# Fitting a minibinder to a peptidase M41 domain

A run of strands, the loops around them and several neighbouring helices form the surface this binder covers. The target is a peptidase M41 domain-containing protein from a Chloroflexota bacterium.

Target sequence: MIKHPPSRRSTPEEVAFHEAGHVVVGHRLGLELVDVDVVPDSEGGYGHTNFRAPGWFRRQRPMDDRHRRFVEAVVTTFVAGSAAEARLSGFVNAEAGSFDLDAVAREWVLYLVPSSRAEERLKELGATVAAMVSDPANWAAIELVAETLLKQKRLSASEALGLAASAAAAGQP

Starting 76-residue minibinder: MSEIRKIRREIRRKSRRVAVPHGDGEWVFDMNDILDLYIDLSSYEPLTEEELEELLEEIKELEEELERLEEEERRR

Folding the sequences together gives this model.
Amino acid sequence: MIKHPPSRRSTPEEVAFHEAGHVVVGHRLGLELVDVDVVPDSEGGYGHTNFRAPGWFRRQRPMDDRHRRFVEAVVTTFVAGSAAEARLSGFVNAEAGSFDLDAVAREWVLYLVPSSRAEERLKELGATVAAMVSDPANWAAIELVAETLLKQKRLSASEALGLAASAAAAGQP
Amino acid sequence: MSEIRKIRREIRRKSRRVAVPHGDGEWVFDMNDILDLYIDLSSYEPLTEEELEELLEEIKELEEELERLEEEERRR
């Protein structure tokens, strides 16, 4: 049985936390944020978090260490959206929303590891993301970014990262 | 309202095709749509310079049309 509940629409708060998870985790992993929004689009998306791919990341070349690290950062950050939602709701709705997420994440993971190791790698990435989201400084950053997105709908990179930095500092002992 | 959505979708699709490295540019991707990024980078043949110029012009024309339609919607 793949997904028990039918598709459940994300609330605006869940969308904002999803995108804020991308923002904070992506930034921590070295991805260059461009902007973020929670404005619905025509393709069913309710938010967007845009990053810049580095100029050295090209079509298929021998997979070297920095290509692997970029791919790992992308897939880890992709998972972070659902991880932030899960912490917000108090549930891991692993079946309803995560099936499509797992399929996309699995396709990216196959760039890094053989199919026989894909499930193990996904579990490792999930654990890494859960730890990052559970960190109080990261969570405070996610909360402030998400709360601001709910009000303003769109944030530039400098706005979002400024909020994240200020919230993370306030959350430290 | 489907016209604005169709144009945005076309801009996004064409922009991803440009992002398949033909040289040295940086490009932007949406974290919520990374499957197409992976496919674009692994399966596409590089564009010739002529093809790239044509695609960039198509994107520019779509962006201009999008601006006109969005302006009209705001006036309503």

Every structure and binding effect here is predicted by computation, not measured. Each mutant is made from, and compared with, the best binder so far, called the template.

## 1. Positions 3, 39, 41 and 67

What happens with E to K at position 3, I to V at 39, L to E at 41 and E to R at 67? The mutant outperforms the start in silico and becomes the template. The binder gains a credible placement, yet none of the new residues steadily touches the target, so their contacts cannot explain why.

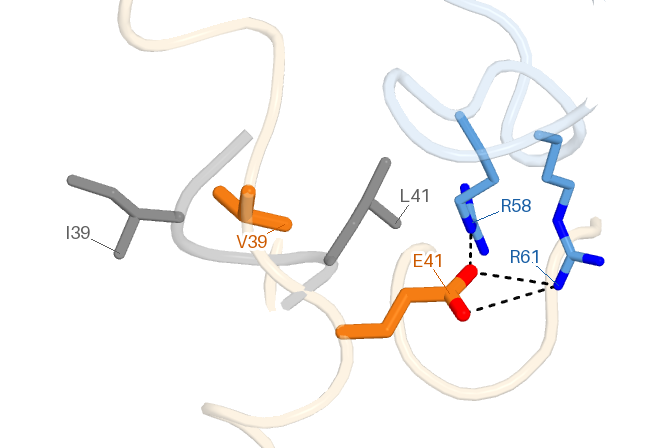
L to E at 41 and I to V at 39 near target R58 and R61, with the old binder overlaid on the new pose (old side chains gray, new orange, target blue). Here and below, any dashes link polar atoms that lie close in one sampled model; the text counts only contacts that most of the models share.

## 2. Position 28

Can the binder's strand take V to P at position 28? Yes: proline outperforms valine in silico and is kept. Valine rests against target V34 and N50, whereas proline only grazes V34, F51 and R52. Binder E26 now meets target R52, and binder D30 shifts its hydrogen bond from target T49 to H48, suggesting a better-seated strand.

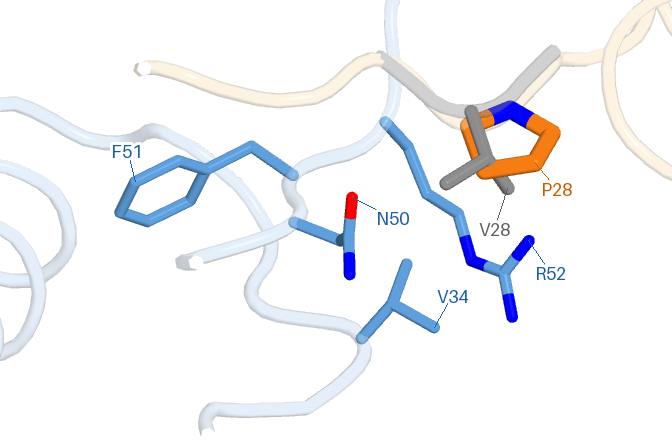
V to P at 28, beside target V34, N50, F51 and R52.

## 3. Position 31

What does M to A at position 31 do? It underperforms badly in silico. Methionine nestles among target H22, F51, T77 and F78, its backbone bonded to T49. With alanine the binder has no reliable placement, probably because this pocket is left unfilled.

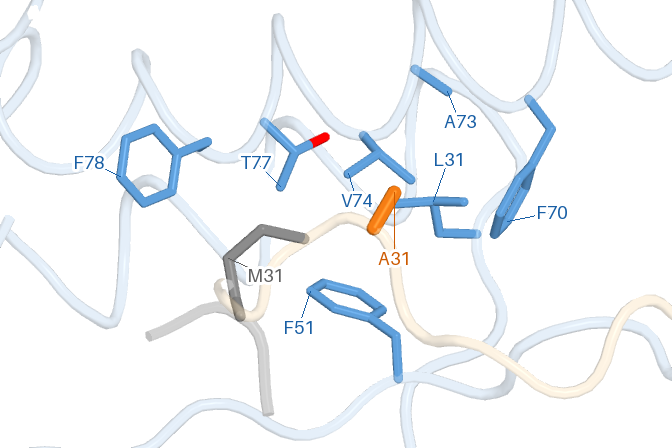
M to A at 31, overlaid on the earlier pose near target F51, T77 and F78.

## 4. Positions 9, 30, 33 and 73

How about R to K at position 9, D to E at both 30 and 33, and E to H at 73? In silico, the mutant greatly underperforms, and its placement becomes uncertain. In the template, D30 hydrogen-bonds to target H48 while the other three make little or no contact. That makes position 30 a suspect, though nothing isolates it.

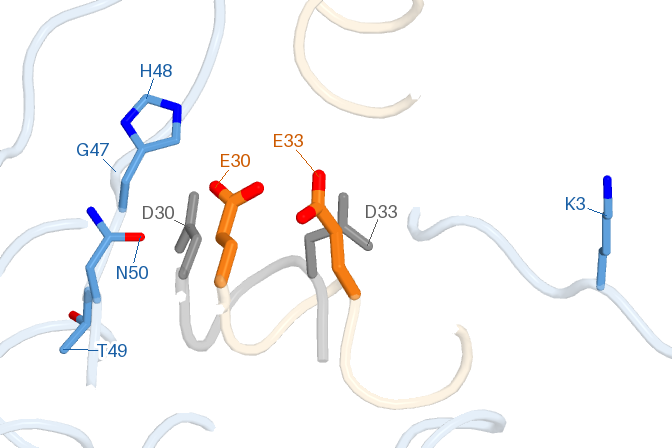
D to E at 30 and 33, near target H48, T49 and N50.

## 5. Position 8

Does R to M at position 8 help? No, it underperforms the template by far in silico. Arginine forms a salt bridge with target D37, despite the like charge of target R154 nearby. Methionine yields no dependable pose, perhaps because that bridge goes unreplaced.

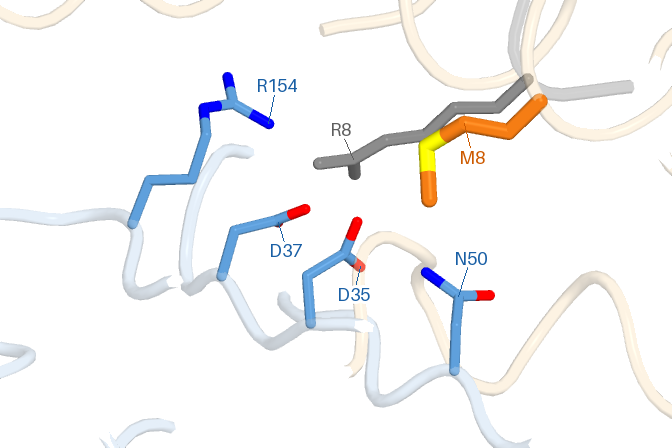
R to M at 8, overlaid on the earlier pose near target D35, D37 and R154.

## 6. Positions 1, 8, 28 and 70

What if we combine M to I at position 1, R to Q at 8, P to A at 28 and E to K at 70? The mutant roughly matches the template in silico and is not kept. Binder Q8 merely brushes target D35, but binder R5 takes over the bridge to target D37, and binder K70 pairs with target D35. These new bridges may offset the lost one.

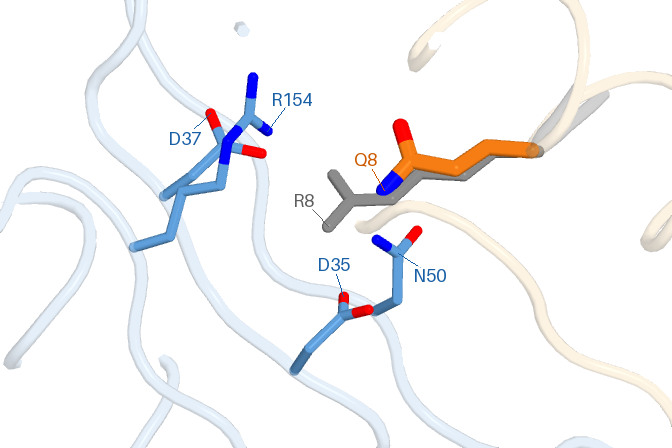
R to Q at 8, near target D35, D37 and R154.

## 7. Position 29

How does F to H at position 29 fare? Histidine underperforms severely in silico. Phenylalanine lies against target F51, R52 and A53, pairing its backbone with F51. The mutant cannot be placed with confidence; a smaller, more polar ring may cover this patch poorly.

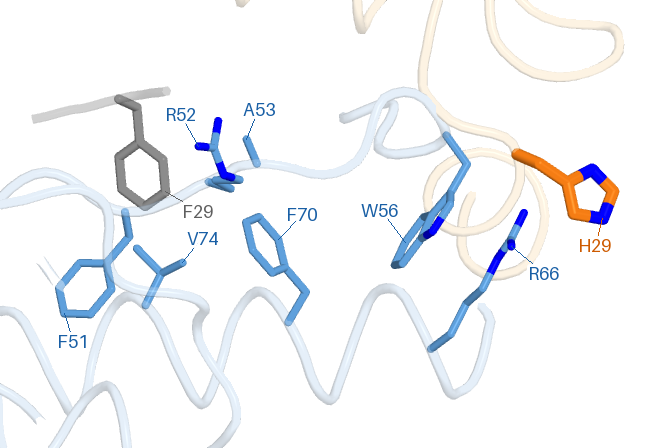
F to H at 29, overlaid on the earlier pose near target F51, R52 and A53.

## 8. Positions 20 and 38

What comes of V to L at position 20 with Y to D at 38? The pair underperforms in silico. Position 20 loses its backbone hydrogen bond to target R58, and binder G23 its bond to target W56. Position 38 trades contacts with target E107 and W108 for a salt bridge with R59. This mutant alone cannot apportion blame.

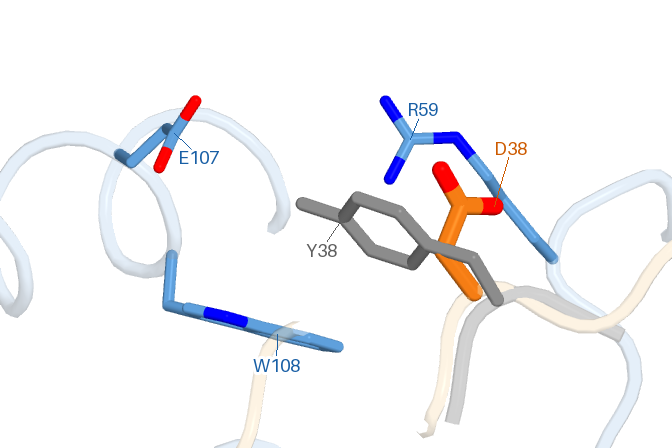
Y to D at 38, near target R59, E107 and W108.

## 9. Position 73

Does E to H at position 73 matter alone? Hardly: it runs about level in silico, and the template stays. Only a glancing contact with target V39 disappears, so mutant 4's setback probably involves its other changes.

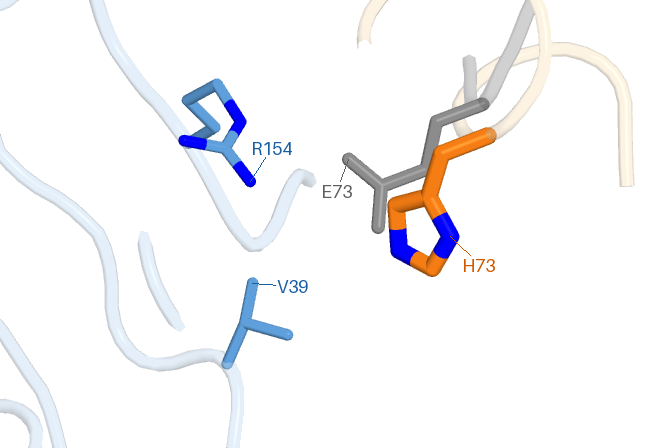
E to H at 73, near target V39 and R154.

## 10. Position 31

And M to L at position 31? This mutant underperforms heavily in silico, with no trustworthy pose. Leucine is hydrophobic too, so the pocket by target F51 and F78 seems to need methionine's long, flexible, unbranched shape.

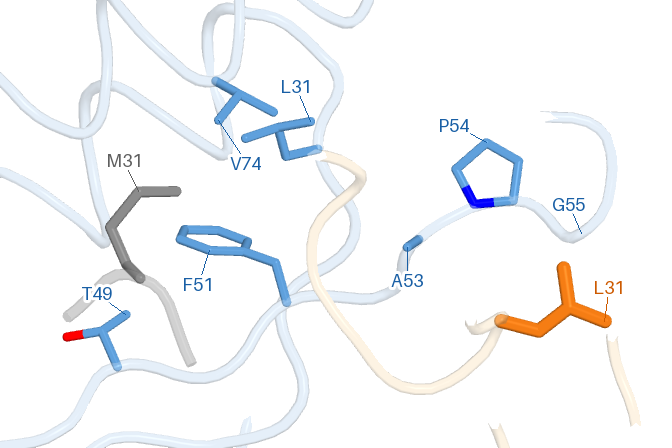
M to L at 31, overlaid on the earlier pose near target T49, F51 and V74.

## 11. Positions 9, 20, 27 and 31

What follows from R to K at position 9, V to L at 20, W to R at 27 and M to I at 31? The combination underperforms sharply in silico and leaves the pose unresolved. Template W27 lies on target A53 and pairs with its backbone, V20 bonds to target R58, and M31 fills the pocket. Disturbing any of these could be responsible.

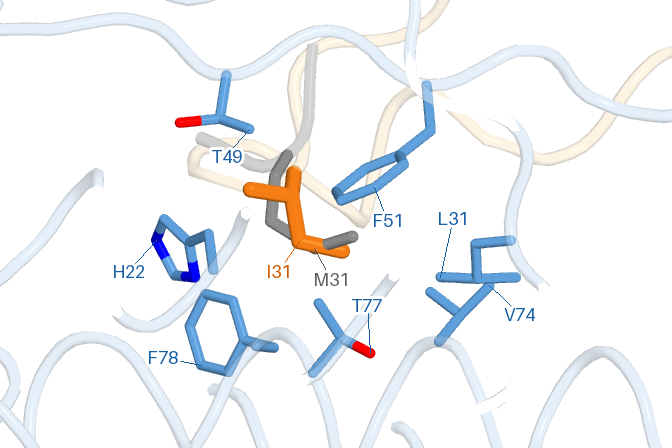
M to I at 31, among target H22, F51, T77 and F78.

## 12. Position 32

Where does N to Y at position 32 lead? To a mutant that underperforms by a wide margin in silico. Asparagine hydrogen-bonds to target E19 and the backbone of target G47. Tyrosine gives no convincing placement and is plausibly too bulky for this polar niche.

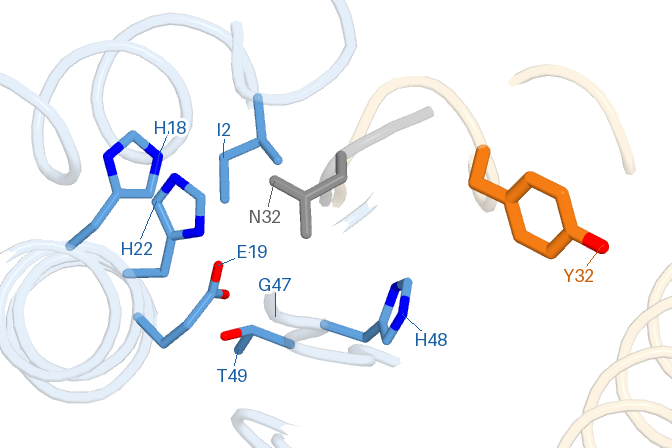
N to Y at 32, overlaid on the earlier pose near target H18, E19 and G47.

## 13. Positions 27, 30, 39 and 73

What about W to E at position 27, D to R at 30, V to T at 39 and E to Q at 73? Together they underperform drastically in silico, and no clear pose emerges. The strand changes are the likelier causes, since binder W27 and D30 engage target A53 and H48, but neither is tested alone.

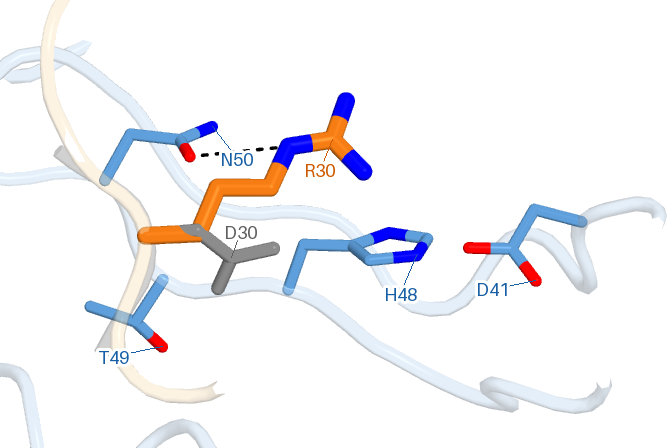
D to R at 30, near target D41, H48 and N50.

## 14. Position 38

What does Y to D at position 38 do by itself? It outperforms the template in silico and is carried forward. Tyrosine touches target R59, E107 and W108; aspartate keeps only R59, but adds a salt bridge to it. Charge pairing appears more valuable here, and mutant 8's loss now points to leucine at 20.

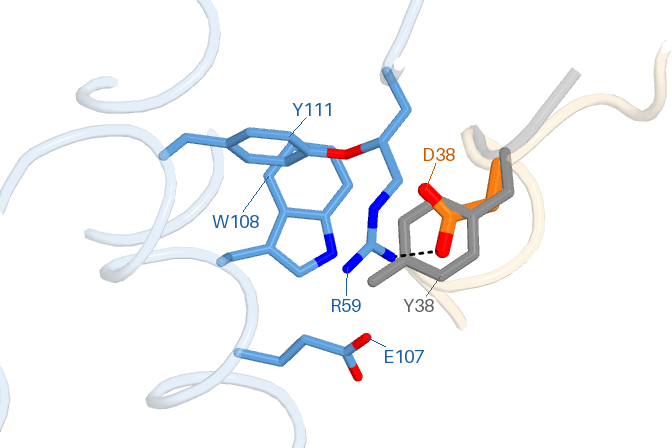
Y to D at 38, near target R59, E107, W108 and Y111.

## 15. Positions 12 and 35

How do R to M at position 12 and L to E at 35 fare together? In silico they outperform the template, and both are kept. Position 35 gives up faint contacts with target E107 and W108, and binder R5 settles against target Y46. Neither new residue makes lasting contact, so the cause is unclear.

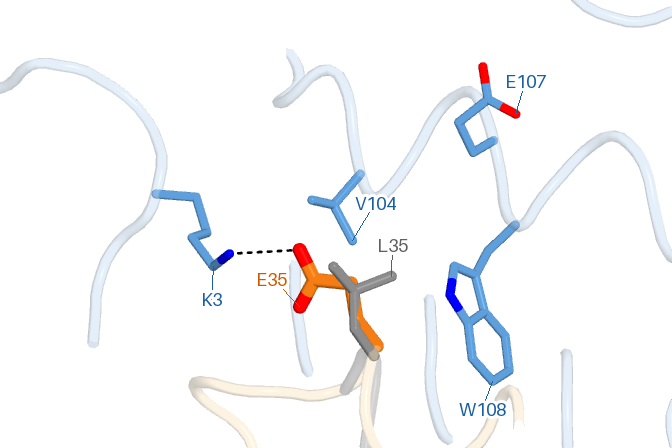
L to E at 35, near target V104, E107 and W108.

## 16. Position 26

What is the effect of E to D at position 26? The mutant strongly underperforms in silico. Glutamate lies along target R52 and forms a salt bridge with it. Aspartate turns to target P54 and G55, while binder G25 loses its backbone bond to G55. The shorter acid apparently lacks the reach.

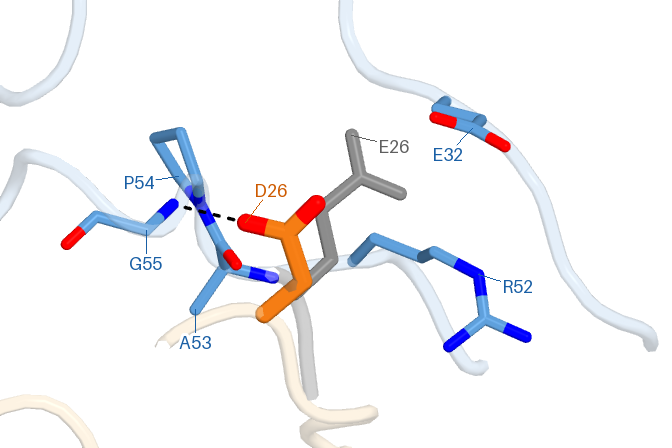
E to D at 26, near target R52, P54 and G55.

## 17. Position 29

Does F to Y at position 29 make a difference? The two perform about equally in silico, so phenylalanine stays. Tyrosine loses contact with target F70 but retains F51, R52 and A53, suggesting that the six-membered ring is what counts.

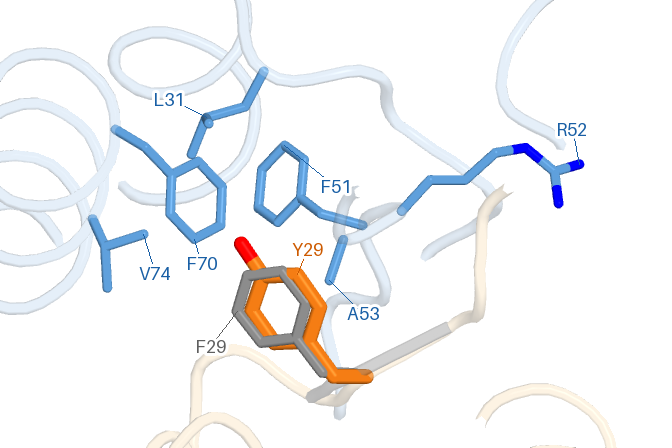
F to Y at 29, near target F51, A53 and F70.

## What the target wants

The best design is mutant 15, which carries the changes from mutants 1, 2 and 14 as well, and far outperforms the start in silico.

Final sequence: MSKIRKIRREIMRKSRRVAVPHGDGEWPFDMNDIEDLDVDESSYEPLTEEELEELLEEIKELEEELRRLEEEERRR

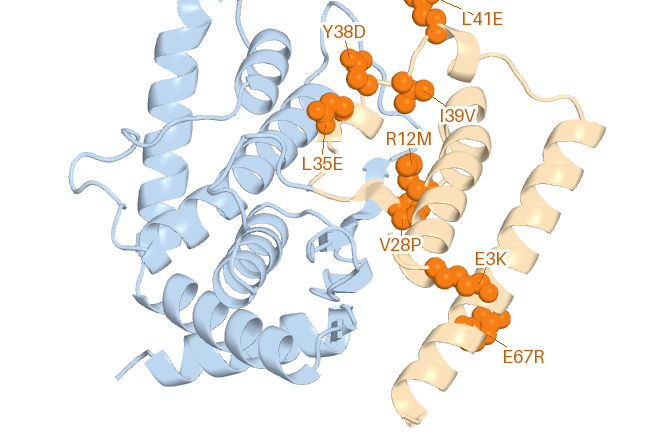
The final complex, with the target pale blue, the binder pale orange and side chains that differ from the start as orange spheres.

The predictions favor a binder whose backbone, from G23 to M31, pairs with the target's between T49 and W56. Along and beside that stretch, they favor glutamate at 26 to reach target R52, proline over valine at 28, phenylalanine or tyrosine at 29, methionine in the pocket at 31 and a compact, polar asparagine at 32. Binder V20, W27 and D30 look worth keeping, on less direct evidence.

Further out, they favor aspartate at 38 facing target R59, and positive side chains facing target D35 or D37. Binder I34 and L37 cover hydrophobic target V74 and W108 in the model, though no mutant tests them.

The predictions argue against reshaping 31, shortening 26, histidine at 29, bulk at 32 and removing the charge at 8 without compensation. At the core of this interface, even a conservative change can carry a large predicted cost.